Client: The target is a YqzG/YhdC family protein from Bacillales, possibly a single domain of it: MFLCITATVMFLSISPSMQSTIQVTQAEEVPSYAKWGRLAVKTAIDKYPNAKLIDYEYQGSHRRKTSTVEKFKLWLKEDKKEFGLIVSIEYDIATEETMDIKITETKK

The starting design is a 72-residue minibinder: NEEDEKLVEMVVQNLKQIVEEGMKEKEDKVEFLSYQARKLKKAAKKTKSKREKRMLKRMVEMLEEIIEEIEN

In silico complex, binder last:
Amino acid sequence: MFLCITATVMFLSISPSMQSTIQVTQAEEVPSYAKWGRLAVKTAIDKYPNAKLIDYEYQGSHRRKTSTVEKFKLWLKEDKKEFGLIVSIEYDIATEETMDIKITETKK
Amino acid sequence: NEEDEKLVEMVVQNLKQIVEEGMKEKEDKVEFLSYQARKLKKAAKKTKSKREKRMLKRMVEMLEEIIEEIEN
């Protein structure tokens, strides 16, 4: 859903292929959007418990042979410091079990 | 249609869940949801699709209702 609608907002403004994405997303990606996005937020908050989440953006997915990597960009604010995080979640396609979570701080 | 409304509801409920699970202070929840609503309003003005515009406006309405509930 976040991926569908946020991706729809980004893609339907720009790309004719968006309608195909919407159909697939309705059937397949709505659970992935909710589950992985929430996990990304939880992971960020667990690591930075005093920061507040000020923005949340899905950055896309990358399909591998037996796994998929979902990427989320979060903006956090801790006191006067603002910083970004890229949260990458790799999961097994067949089982939907999390295989790896990687967090990278960004300046922007 | 019903498919569009389901998508709208799922987007909004996910955002609501994010603030409920990820934030303690109601001011933080309002700030985040208000920012999301502003982004959706901007997208609604930019899109050439009447269907997309209608969905985006509906999302904004629902977010504004949630914000009002939090502030009360």

How does it sit?

Consultant: All structures and binding outcomes here are computed, not measured. On the binder's first helix, Leu7, Met10, Asn14, Gln17, Ile18 and Glu21 run along the target from Gln26 and Val30 to Tyr33, Arg38 and Val41. The following loop and second helix cover the target's strand from Lys52 to Tyr56.

Client: In the binder's second helix, Glu31 forms a salt bridge with target Lys52, and Phe32 lies across target Leu53 to Tyr56. Will Glu31Asp + Phe32Ile let the binder engage more strongly?

Consultant: No, less strongly, by prediction. The variant cannot be placed reliably, so its contacts are unknown. A shorter acid and the loss of a broad ring could each weaken the hold on the strand.

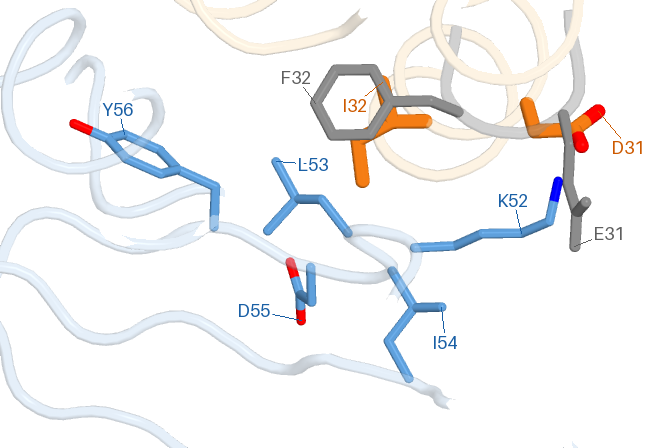
Glu31Asp + Phe32Ile beside target Lys52 to Tyr56, with old side chains gray, new ones orange and target residues blue. Throughout, dashed lines are the polar contacts of just the one model drawn; some don't hold up in repeat predictions, and the text doesn't count them.

Client: Binder Glu21, in the first helix, pairs with target Arg38. What's the likely effect of Glu21Gln + Glu31Ile?

Consultant: Likely a loss in binding, with no dependable pose. Both substitutions remove a salt-bridging charge, and either could be responsible.

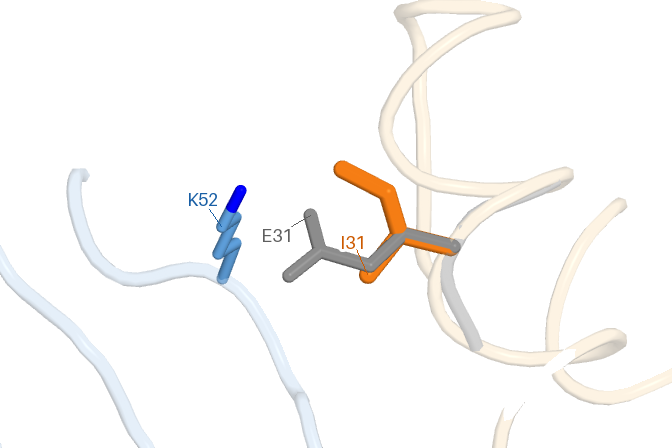
Glu31Ile near target Lys52, with the variant laid onto the earlier pose.

Client: Binder Glu9, in the first helix, has no stable target contact. Where does Glu9Asp land relative to the best design so far?

Consultant: On par, as modelled. The pose moves, but Asp9 also stays clear of the target. The starting design remains the reference.

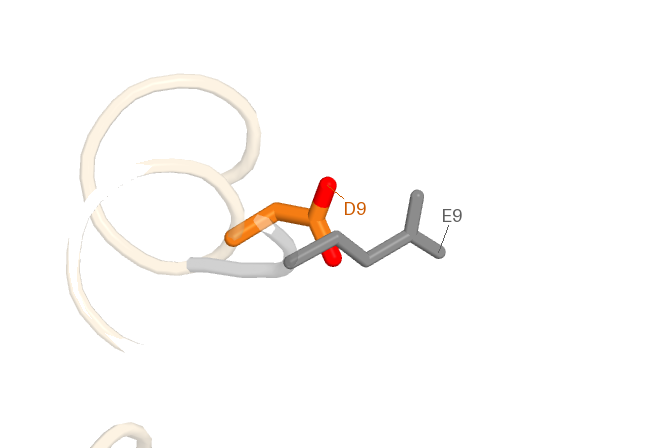
Glu9Asp, with no target residue close enough to draw.

Client: Binder Gln36, in the second helix, hydrogen-bonds to target Asp55. Does Glu21Asp + Gln36His, which also alters Arg38's partner, bind less well?

Consultant: Yes, it is predicted to bind less well, and its placement is uncertain. Aspartate keeps the charge but may fall short of Arg38, though the histidine could also be the cause.

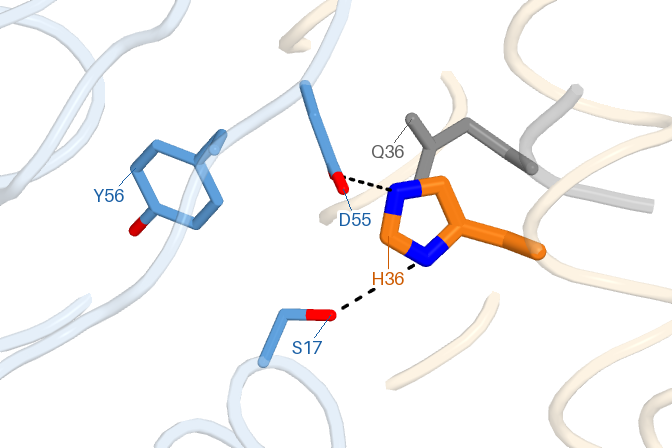
Gln36His near target Ser17, Asp55 and Tyr56.

Client: Binder Gln17 rests against target Arg38. What's your verdict on Gln17Asn: a help, a hindrance, or neither?

Consultant: Neither, really, in the prediction, so Gln17 stays. The pose is too uncertain to show whether the shorter amide still reaches Arg38.

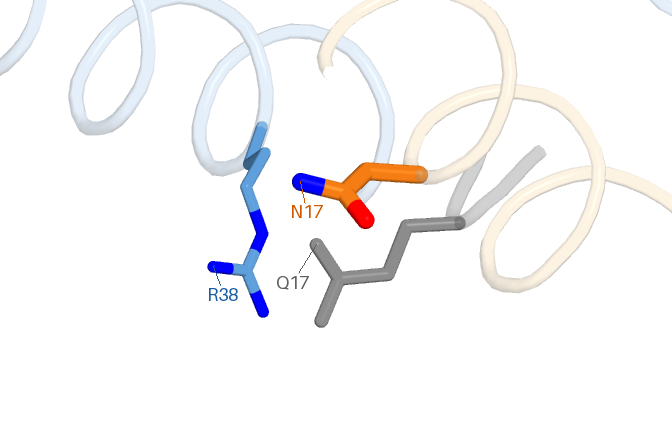
Gln17Asn beside target Arg38.

Client: Binder Asn14 touches and hydrogen-bonds to target Tyr33, and Met23, in the binder's loop, meets target Leu53. Will Asn14Phe + Met23Trp engage more strongly?

Consultant: No, weaker binding is expected, and no clear pose emerges. Phenylalanine gives up the hydrogen-bonding group and both substitutions add bulk, but their effects cannot be separated.

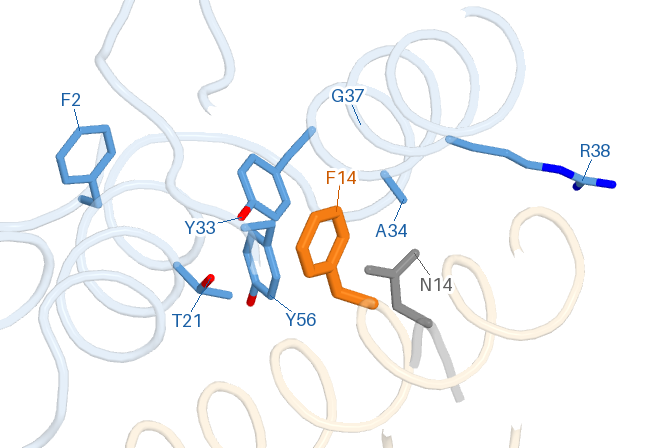
Asn14Phe among target residues including Tyr33, Ala34, Arg38 and Tyr56.

Client: Binder Tyr35 leans on target Asp55, next to Gln36's hydrogen bond. What's the likely effect of Tyr35His + Gln36Met?

Consultant: Likely a gain in binding, and both are carried forward. His35 contacts Asp55 and now supplies the hydrogen bond, while Met36 only grazes target Leu12, Asp55 and Tyr56. The pose shifts, and binder Asn14 leaves target Tyr33 to bond with Arg38. Histidine plausibly suits the carboxylate, but the credit belongs to the pair.

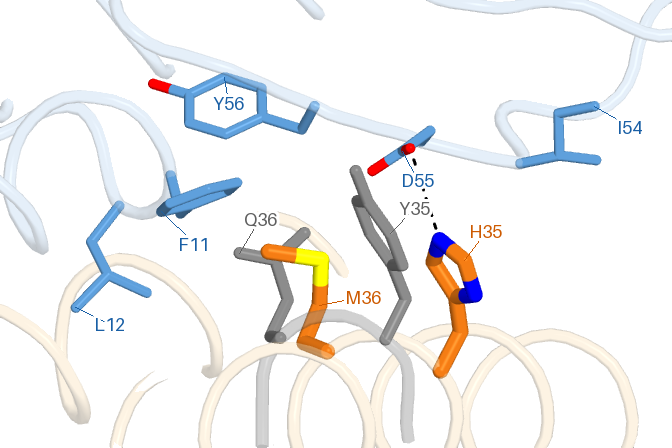
Tyr35His + Gln36Met near target Leu12, Ile54, Asp55 and Tyr56.

Client: Besides bonding to Arg38, binder Asn14 now touches target Ala34. Where does Asn14His land?

Consultant: Above the best design so far, by prediction, so it is kept. His14 still meets Ala34, and both rests against and hydrogen-bonds to target Tyr56. As the binder resettles, its Ile18 gains contact with Arg38. A compact polar ring seems to serve well because it offers surface and a hydrogen bond together.

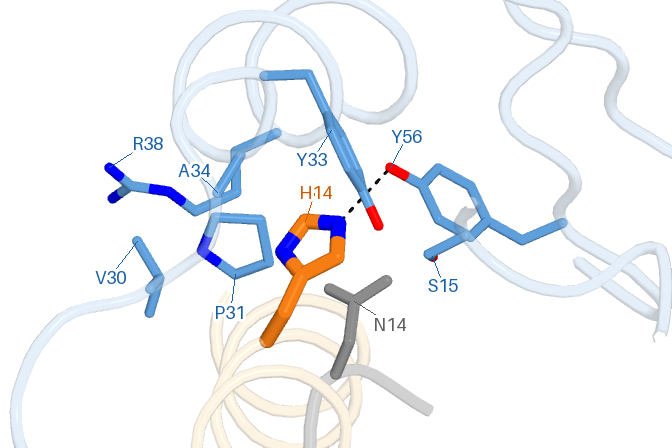
Asn14His near target Pro31, Tyr33, Ala34, Arg38 and Tyr56.

Client: Binder Glu21 still has its salt bridge with Arg38. Does Glu21Asn bind less well?

Consultant: Yes, less well, as computed. Asn21 hardly reaches Arg38, and a new hydrogen bond from binder Gln17 to that arginine, in a shifted pose, does not compensate. This lone substitution suggests the position needs glutamate's charge and reach, consistent with the earlier glutamine and aspartate variants.

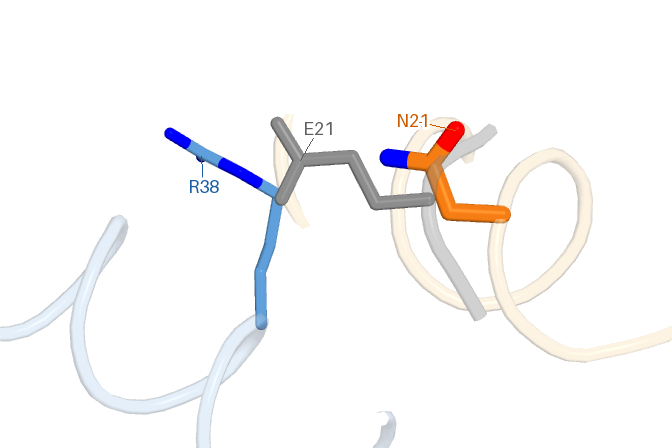
Glu21Asn beside target Arg38.

Client: Binder Met10, in the first helix, touches Val30 in a target loop. Is Met10Gln a help, a hindrance, or neither?

Consultant: A large predicted help, and it joins the best design so far. Gln10 lies along target Glu29, Val30 and Pro31. The pose adjusts, bringing binder His14 against Pro31 and binder Leu15 against Tyr56. A neutral amide may suit this partly polar loop better than methionine, and the reseating probably contributes too.

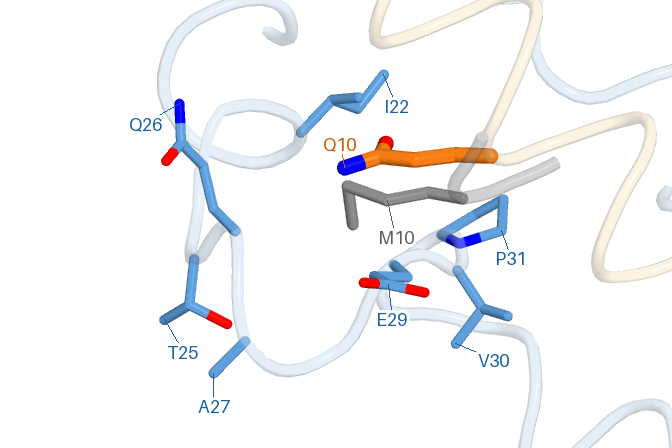
Met10Gln near target Glu29, Val30 and Pro31.

Client: Binder Gln13 also touches target Val30. Will Gln13Glu engage more strongly?

Consultant: No, about as strongly, as modelled, so Gln13 stays. Glu13 keeps the Val30 contact, though binder Leu7 loses its current contact with target Ile22. A similarly shaped side chain seems sufficient here, charged or not.

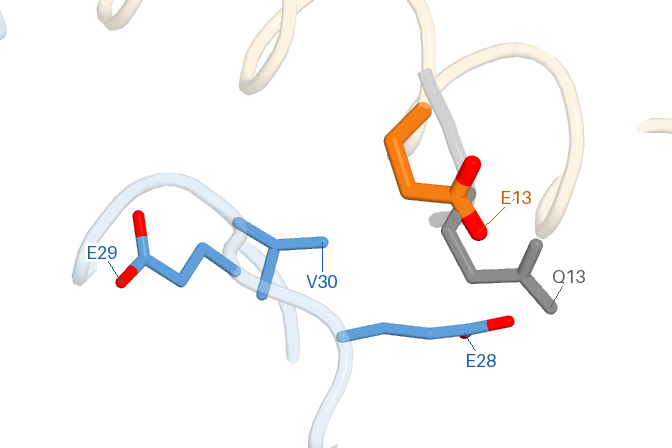
Gln13Glu near target Glu28, Glu29 and Val30.

Client: Binder Gln10 spans target Glu29 to Pro31, while Met55, in the binder's third helix, has no lasting target contact. What's the likely effect of Gln10Glu + Met55Pro?

Consultant: Likely a large loss in binding. Glu10 keeps Val30 and Pro31 but drops Glu29, and Pro55 stays off the target. The pose moves, parting binder Leu7, Gln13 and His14 from target Ile22, Val30 and Pro31, respectively. Glu29 may repel the new acid, proline may disrupt the third helix, or both.

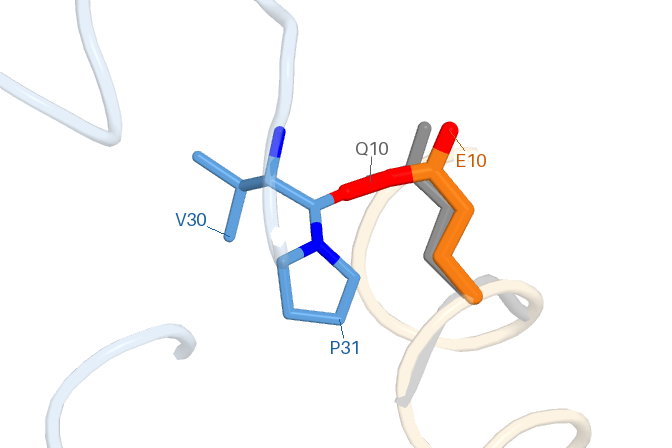
Gln10Glu beside target Val30 and Pro31, with the old binder laid onto the new pose.

Client: Binder Ile18 nestles among target Arg38, Val41 and Tyr56. Where does Ile18Gln land?

Consultant: Far below the best design so far in predicted binding, with no trustworthy pose. Isoleucine links the target's helix and strand through nonpolar contact, and an amide there would probably shed water without finding good hydrogen-bond partners.

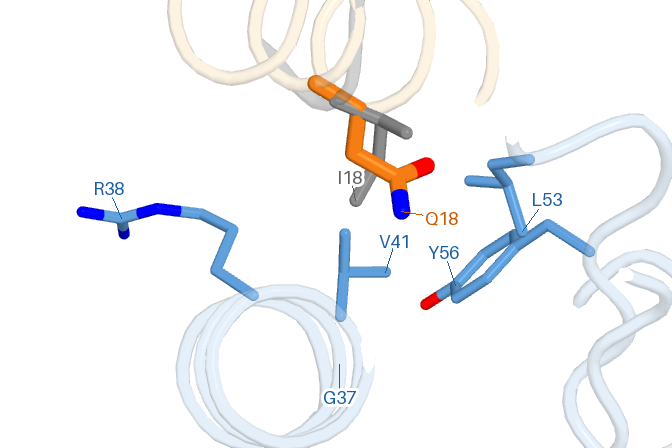
Ile18Gln near target Arg38, Val41, Leu53 and Tyr56, with the variant laid onto the earlier pose.

Client: Binder His14 now touches target Pro31, Tyr33, Ala34 and Tyr56, hydrogen-bonding to the last. Does His14Phe bind less well?

Consultant: Yes, far less well, by prediction. Phe14 sits against target Gly37, Arg38 and Tyr56 with no hydrogen bond. In the altered pose, binder Gln10 loses Glu29 and Val30, and Leu7 loses Ile22, though binder Leu56 reaches target Thr8. A ring alone appears insufficient; histidine's polarity and smaller size probably matter.

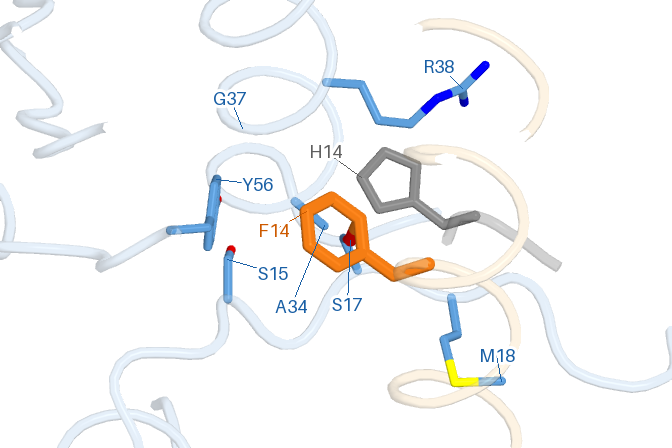
His14Phe near target Ala34, Gly37, Arg38 and Tyr56.

Client: Binder Gln17 still leans on Arg38, and Glu52, in the binder's third helix, makes no consistent target contact. What's your verdict on Gln17Ser + Glu52Lys?

Consultant: A predicted hindrance. Ser17 still meets Arg38, and the new lysine finds no steady partner. The binder shifts: Leu7 trades target Ile22 for Ala27, Glu21 gains target Val41 and Lys42, and Gln10 and Gln13 lose target Glu29 and Val30, respectively. A looser hold on that loop may explain the result, but the contacts don't reveal which substitution causes it.

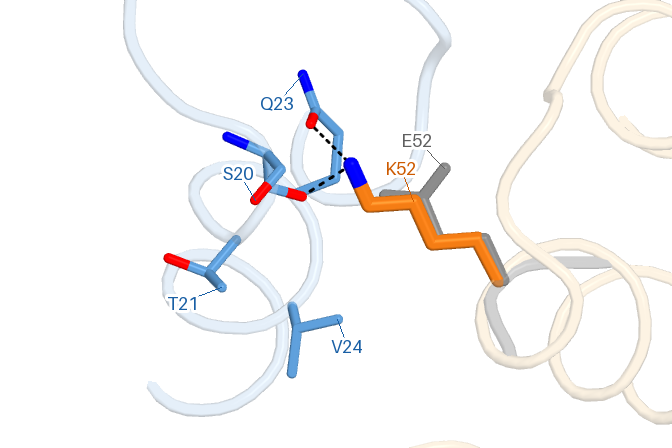
Glu52Lys near target Ser20, Thr21, Gln23 and Val24, with the old binder laid onto the new pose.

Client: Will Gln17Ala + Glu21Leu, changing both that glutamine and Arg38's salt-bridge partner, engage more strongly?

Consultant: No, much less strongly, as computed. Ala17 only brushes Arg38, while Leu21 touches Arg38 and Val41 but cannot pair with a charge. The pose moves, and binder Met36 settles against Asp55 while Gln10, Gln13 and His14 each lose contact with part of the target loop. The missing salt bridge fits the other position 21 variants, though alanine may add to the cost.

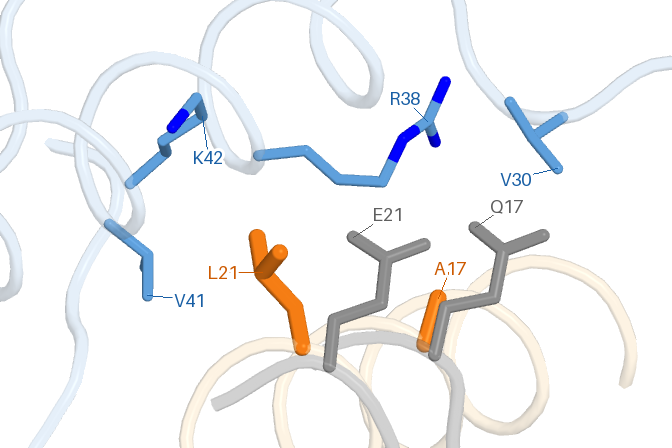
Gln17Ala + Glu21Leu near target Val30, Arg38, Val41 and Lys42.

Client: Binder Lys42, in the second helix, has no regular target contact, and Leu56, in the third, touches target Leu12. What's the likely effect of Lys42Ser + Leu56Trp?

Consultant: Likely no real change, so neither is kept. Ser42 stays off the target, and Trp56 meets target Ile5 and Val9 instead of Leu12, apparently exchanging one hydrophobic contact area for another.

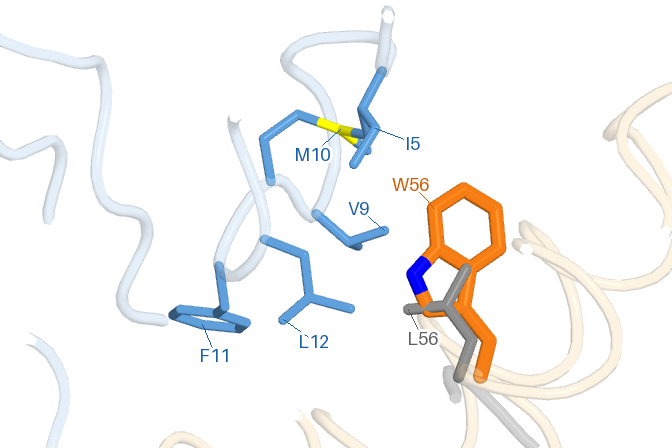
Leu56Trp near target Ile5, Val9 and Leu12.

Client: Which design comes out best overall?

Consultant: The one carrying Met10Gln + Asn14His + Tyr35His + Gln36Met, with far better predicted binding than the start and a confidently modelled interface: NEEDEKLVEQVVQHLKQIVEEGMKEKEDKVEFLSHMARKLKKAAKKTKSKREKRMLKRMVEMLEEIIEEIEN

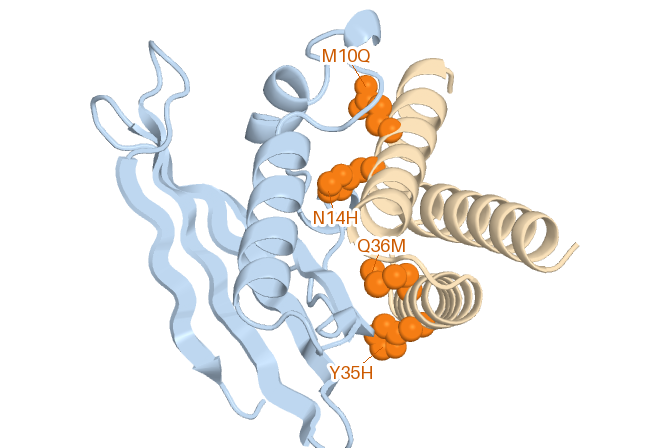
The final complex, with the target pale blue, the binder pale orange and side chains that differ from the start as orange spheres.

Client: What does this target want from a binder?

Consultant: On the binder's first helix, the predictions favor neutral, polar Gln10 along target Glu29 to Pro31, His14 hydrogen-bonded to target Tyr56, hydrophobic Ile18 between target Val41 and Tyr56, and the long acid Glu21 facing target Arg38. Single substitutions support each of these.

Along the target's strand, the favored design sets Phe32 across Leu53 to Tyr56, Asp28 against Lys52, and His35 and Lys39 against Asp55, though none is varied alone. Binder positions 9 and 13 appear to tolerate conservative changes.

The predictions argue against phenylalanine at binder position 14, a polar side chain at 18, and shortening or neutralizing Glu21. More tentatively, since the evidence comes from pairs, avoid shrinking Phe32, placing an acid at 10, or putting proline in the third helix.